# Tuning a minibinder against a FeoA domain protein

Our target was a FeoA domain protein from Eubacterium: MKKLPLSCVPIGAVGFVDCVADISSKKRLVEMGFTKKARVIPLHISPGGDPVAYFVKGVVIAVRHEDAENILVTIGEE

The starting design was a 79-residue minibinder: MSVMEEALEKFSRYLDLYDSGKISLSEFKSLEYDLARELRRRGVSIKKFIDLALEIIAKKGKSGVQLVPSPEANAYLDQ

Here is the predicted structure of the unmutated complex.
């Protein structure tokens, strides 16, 4: 399995949250559903390239790149 | 004012109320659910709404903002 920042997951690829780095937004991100083993799918990039819309826990959530780069996910391509 | 413009104005206002603490997260989600239901009834593109709402969020400098509630999110994912 490959580990990478959520910001590096291609649109449409399925990732699984491994952890959220100890950043100021960690608590808010965890409350929104970015918890260990949560399935997350990048859906759409804003016209300006930031933020990106993600499918997680049955909803679509906008996450800025500065937060997404601090969410480590695994992709199950292997 | 178009249906899309009204929806975006409502979204922006609801987000401001939530961010200022005037409504709870639960209240914000309820308002957003009502908004998404209205958009679907009116035949408004959810994809287009997401594009424009993302721009609003970018301008406000926010992160971790719910855009689409559960029923509509699943429909969008299936496209």
């Amino acid at each position: 399995m490959k580990k990478l920042p959520l910001s590096c997951v291609p649109i449409g690829a399925v990732g699984f949250v491994d952890c959220v780095a100890d950043i100021s937004s960690k608590k808010r991100l965890v409350e929104m559903g970015f918890t260990k083993k949560a399935r997350v799918i990048p859906l759409h990039i804003s016209p300006g390239g930031d933020p990106v819309a993600y499918f997680v826990k049955g909803v679509v959530i906008a996450v800025r790149h500065e937060d997404a780069e601090n969410i480590l996910v695994t992709i199950g391509e292997e | 004012m178009s249906v899309m413009e009204e929806a975006l104005e409502k979204f922006s206002r609801y987000l401001d109320l939530y961010d200022s603490g005037k409504i709870s997260l639960s209240e914000f989600k309820s308002l957003e659910y009502d908004l998404a239901r209205e958009l679907r009834r009116r035949g408004v593109s959810i994809k287009k709404f997401i594009d424009l709402a993302l721009e609003i969020i970018a301008k406000k400098g926010k992160s971790g903002v719910q855009l689409v509630p559960s029923p509509e999110a699943n429909a969008y994912l299936d496209q």

Every structure and outcome here came from computational prediction and assessment of the interface, rather than from measurement.

## Q66V

We began with Q66V, which left predicted binding essentially unchanged. On the binder's strand, glutamine had rested against target V59, while valine met target M32 instead. A salt bridge also appeared between binder D19 and target R28, but the starting design remained the running best.

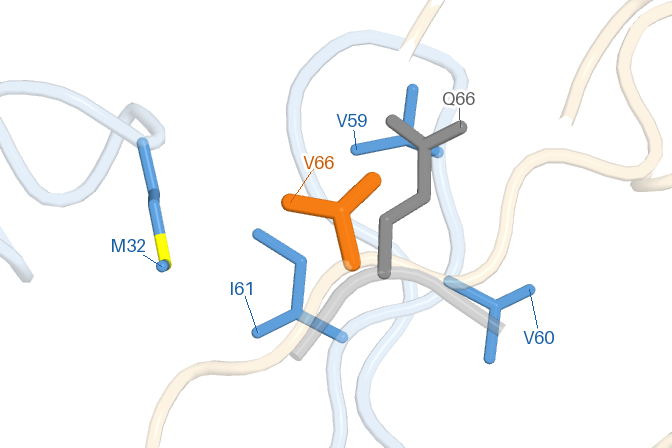
Q66V near target M32, V59, V60 and I61, with the old side chain gray, the new one orange and target residues blue. Here and below, any dashes link polar atoms that lie close in one sampled model; only those that persist from model to model count as bonds in the text.

## P69A

The predicted effect of P69A was neutral. This loop proline had only grazed target G58 and V59, and alanine did the same, so the ring probably contributed little to the interface.

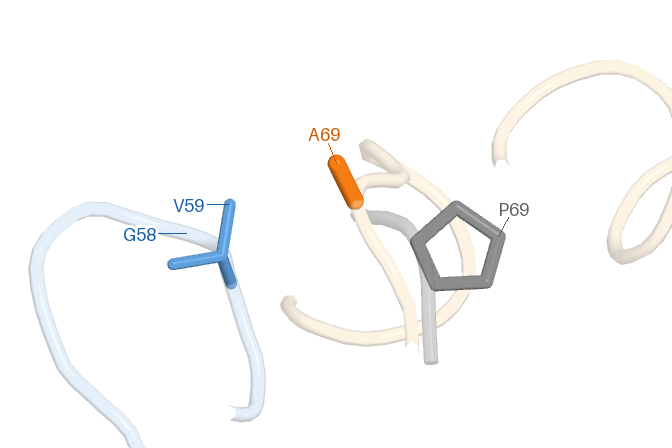
P69A beside target G58 and V59.

## L25V

With L25V, predicted binding again stayed about level. Leucine in the binder's second helix had leaned on target M32, which the shorter valine hardly reached. Contacts came and went elsewhere, and we still had the starting design as the running best.

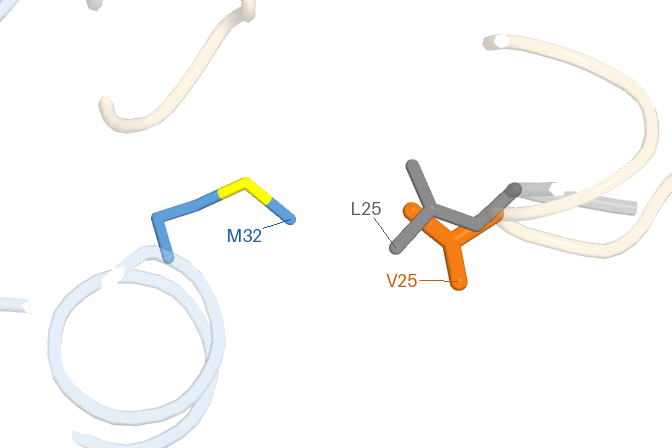
L25V near target M32.

## D51I

D51I gave a far better predicted binder. Aspartate in the binder's third helix had hydrogen-bonded to target H44. Isoleucine gave up that bond, stayed against the histidine and also reached target P47. Those two rings apparently suited a nonpolar neighbor better than a charge, which is costly to shield from water. This candidate became the running best.

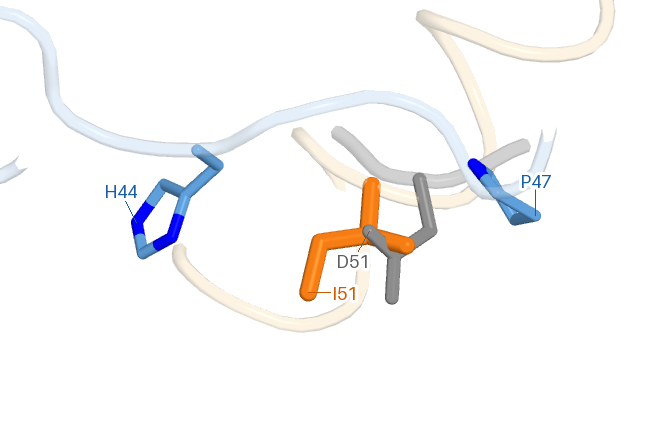
D51I with target H44 and P47.

## I50Y

Next door, I50Y sharply reduced predicted binding. Isoleucine had sat against target H44, but tyrosine found no lasting partner, and binder Y76 lost its hydrogen bond to that histidine. The aromatic ring may have been too bulky for the space.

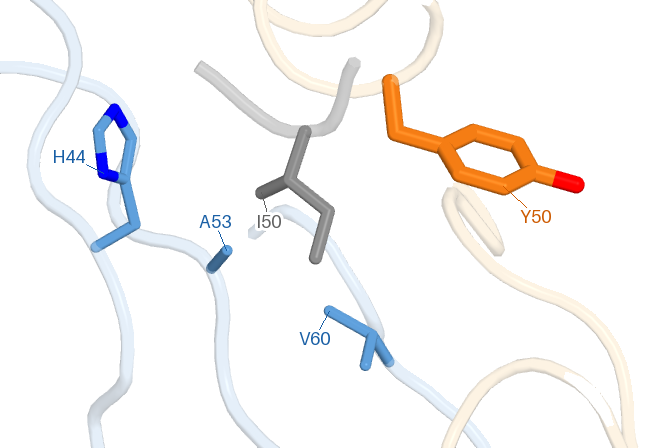
I50Y near target H44, A53 and V60.

## K62M

The K62M candidate was expected to be a weaker binder. Lysine and methionine alike merely brushed target R64 from a loop, so local contacts offered little explanation. Farther away, binder K47, I50 and Y76 lost interactions with target H44, which may have mattered more.

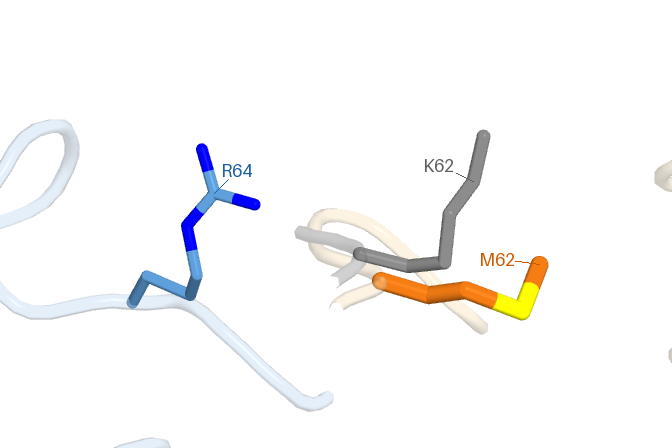
K62M beside target R64.

## L54I

L54I had a negative predicted effect. From the third helix, leucine had nestled among target H44, S46, P51, A53 and A62. Isoleucine added target V52 but let go of H44, as did binder K47 and I50. Since these side chains are equal in size, the likely issue was branching closer to the backbone.

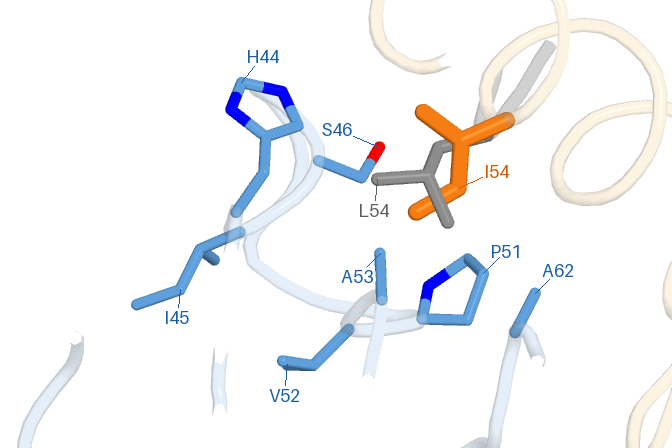
L54I among target H44, S46, P51, V52, A53 and A62.

## Y76W

Y76W made a much poorer predicted binder. Tyrosine in the fourth helix had hydrogen-bonded to target H44. Tryptophan lay against target L43 and H44 without that bond, while binder K47 and I50 lost touch with the histidine. The larger ring seemed a poor trade for a well-placed hydroxyl.

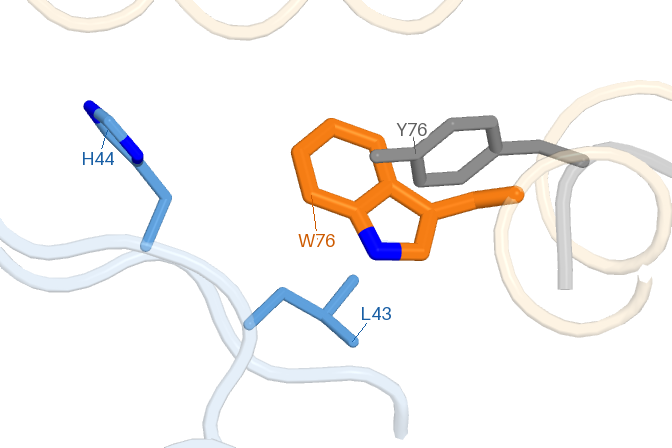
Y76W with target L43 and H44.

## Q66I

Back on the strand, Q66I improved predicted binding. Glutamine had rested on target V59, whereas isoleucine only skimmed V59, V60 and I61, so the contacts did not explain the gain. A nonpolar, strand-favoring residue plausibly suited this stretch, but valine, which shares both traits, had been neutral in the starting design. Perhaps the extra carbon mattered. Q66I joined D51I in the running best.

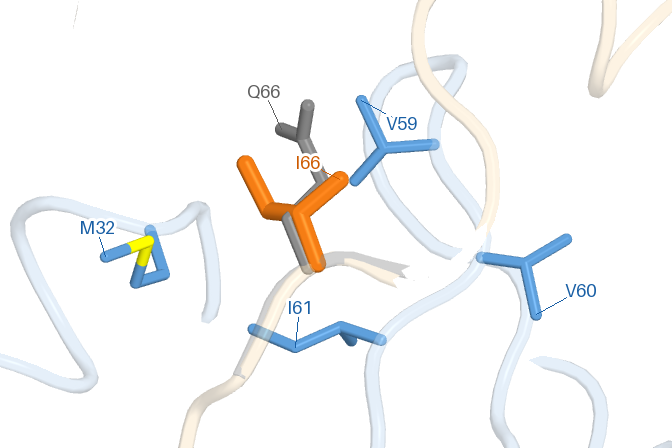
Q66I near target M32, V59, V60 and I61.

## G64I

The predicted effect of G64I was positive. Glycine had offered only backbone hydrogen bonding with target A62. Isoleucine preserved that pairing, added a backbone hydrogen bond to target R28, and settled against R28, L29 and D67. It probably filled space that glycine had left empty. The running best now carried D51I+G64I+Q66I.

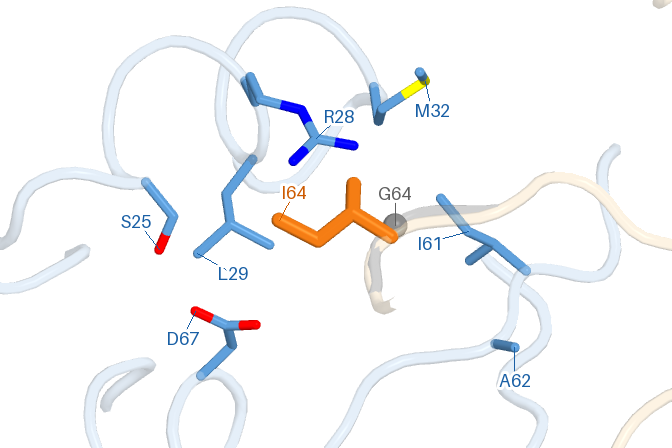
G64I among target R28, L29, A62 and D67.

## L67A

Predicted binding fell steeply with L67A. Alanine kept both the backbone pairing and the packing with target V60, but could not reach target A62 as leucine had. Several binder contacts with target M32 and H44 also disappeared. The strand seemed to need side-chain bulk here as well as hydrogen bonds.

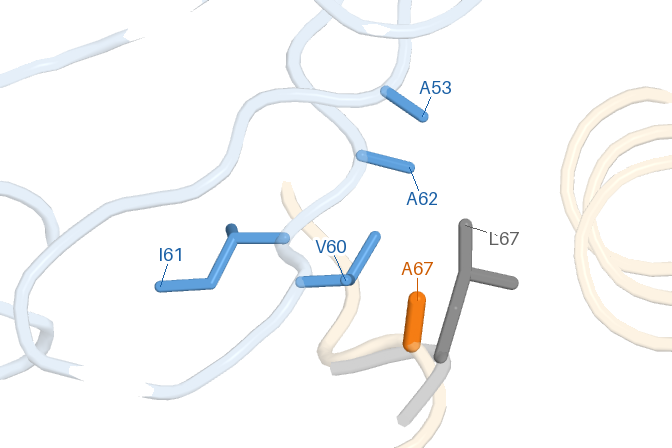
L67A near target A53, V60, I61 and A62.

## L25I

L25I made no appreciable difference to predicted binding. Isoleucine lost leucine's hold on target M32, while binder I64 picked up a contact with that methionine, possibly compensating. As with valine earlier, position 25 looked tolerant, and leucine stayed.

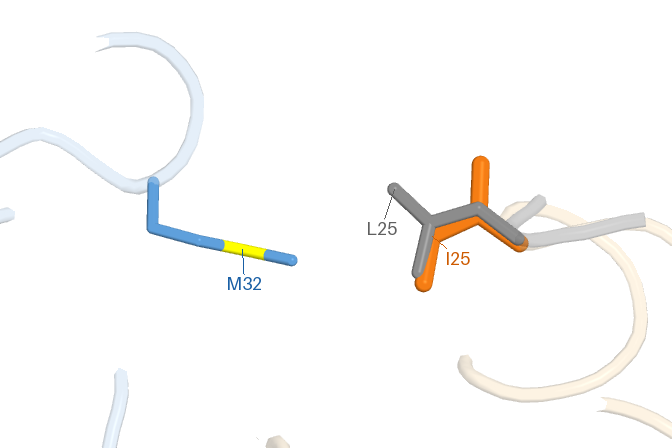
L25I near target M32.

## L54V

L54V was expected to give a much weaker binder. Valine still touched target H44, S46 and P51, but fell short of A53 and A62. Taken with L54I, this suggested that the site needed both leucine's reach and its shape.

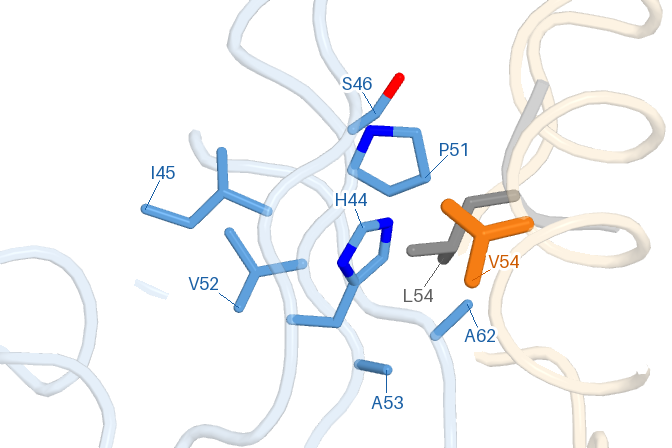
L54V among target H44, S46, P51, A53 and A62.

## I50Q

For I50Q, the predicted effect was strongly negative. Glutamine kept isoleucine's contact with target H44 and even added a hydrogen bond. Elsewhere, however, binder S70 lost its backbone bond to target G58, and the fourth helix lost contacts with target F55 and V59. The new bond apparently could not repay those losses.

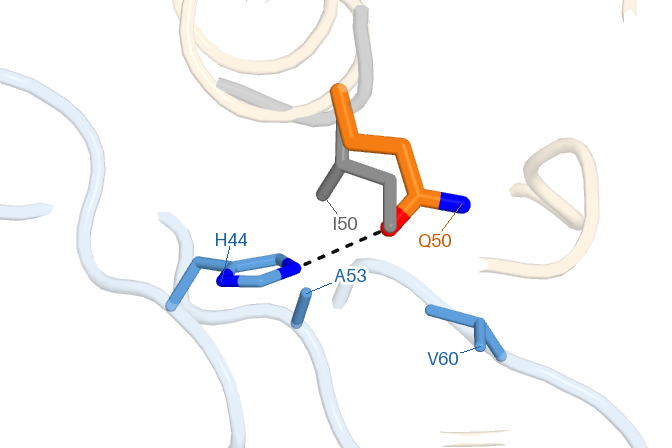
I50Q with target H44, A53 and V60.

## A73K

A73K greatly reduced predicted binding. Alanine in the fourth helix had tucked against target F55 and V59. Lysine made no stable contact, and binder L77 came away from F55 too. A long, charged side chain was presumably hard to accommodate on this nonpolar patch.

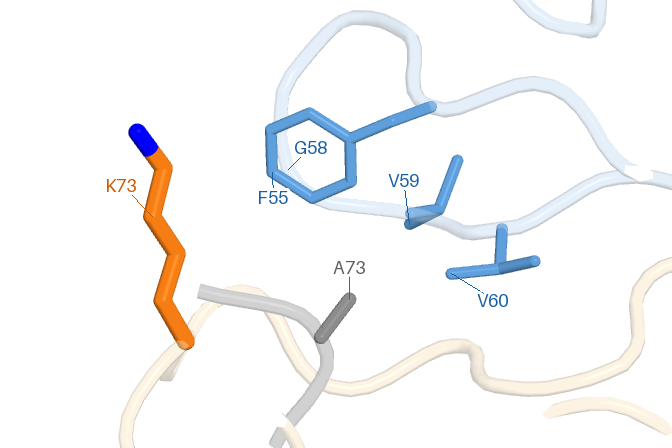
A73K near target F55, G58, V59 and V60.

## A73V

A73V also produced a far poorer predicted binder. Although nonpolar, valine lost alanine's contacts with target F55 and V59, and the backbone bond from binder S70 to target G58 went as well. Size therefore looked like the problem that valine and lysine shared.

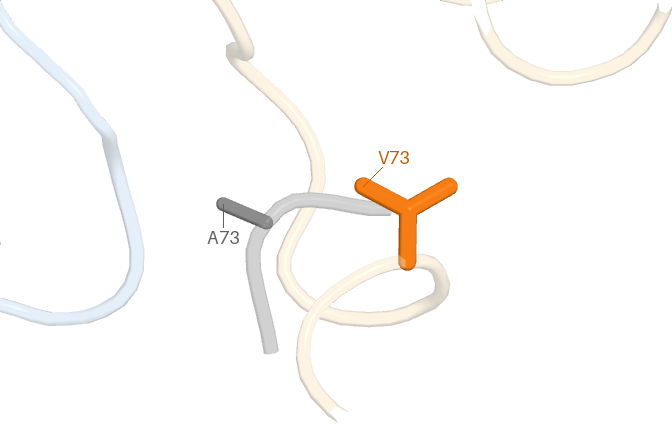
A73V, with the old binder laid onto the new pose and no target residue close enough to draw.

## E55K

Reversing a charge with E55K left predicted binding about where it was. Glutamate had touched target P47 and hydrogen-bonded to the backbone of G48. Lysine kept only the proline contact, suggesting that neither the bond nor the negative charge was essential. The mutation was not carried forward.

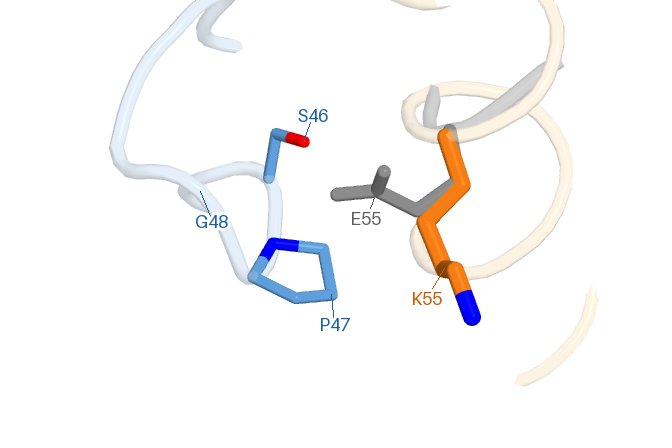
E55K beside target S46, P47 and G48.

## V65I

V65I gave neither a better nor a poorer predicted binder. Both residues paired with target A62 through the backbone, which probably made the added carbon unimportant. The running best kept valine.

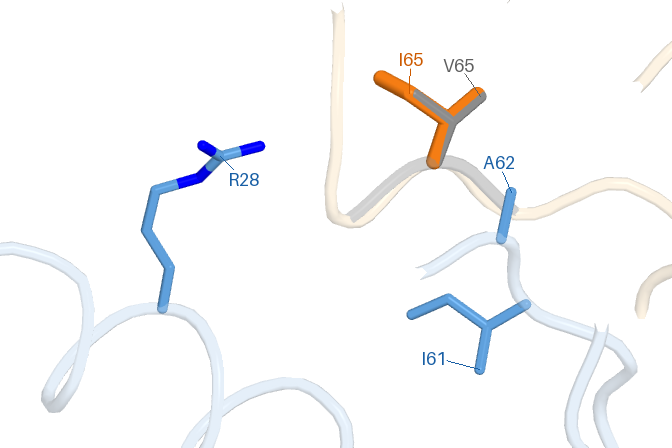
V65I near target R28, I61 and A62.

## D51I+G64I+Q66I

The overall best design carried D51I+G64I+Q66I and was a far better predicted binder than the starting design.

Its sequence was: MSVMEEALEKFSRYLDLYDSGKISLSEFKSLEYDLARELRRRGVSIKKFIILALEIIAKKGKSIVILVPSPEANAYLDQ

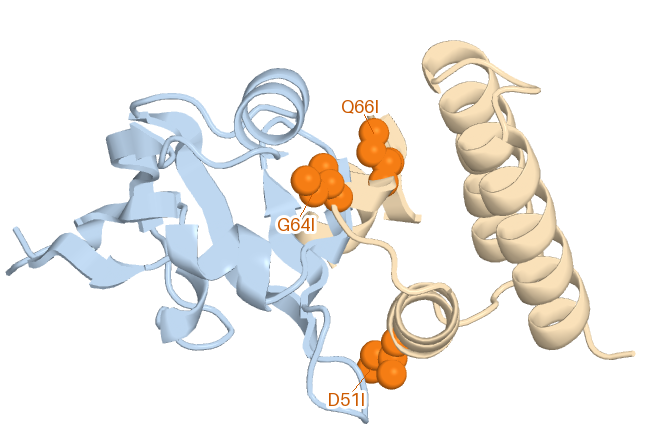
The final complex, with the target pale blue, the binder pale orange and the side chains changed by D51I+G64I+Q66I as orange spheres.

So what did this target want? The predictions favored a binder strand, residues 64 to 68, paired through its backbone with target V60 and A62. Along it, they preferred sizable nonpolar side chains: isoleucine at 64 against target R28 and L29, isoleucine at 66, which met target M32 in the final design, and leucine at 67.

Around target H44, they favored isoleucine at binder positions 50 and 51, leucine at 54 reaching across to target A62, and a hydrogen-bonding tyrosine at 76. Against target F55 and V59, they favored a small alanine at 73. Binder positions 25, 55, 65 and 69 tolerated the mutations tried.

The changes to avoid, on these predictions, were shortening 54 or 67, moving the branch at 54, enlarging 73 or 76, putting tyrosine or glutamine at 50, and replacing lysine 62 with methionine. Added nonpolar bulk appeared to help only where there was room for it.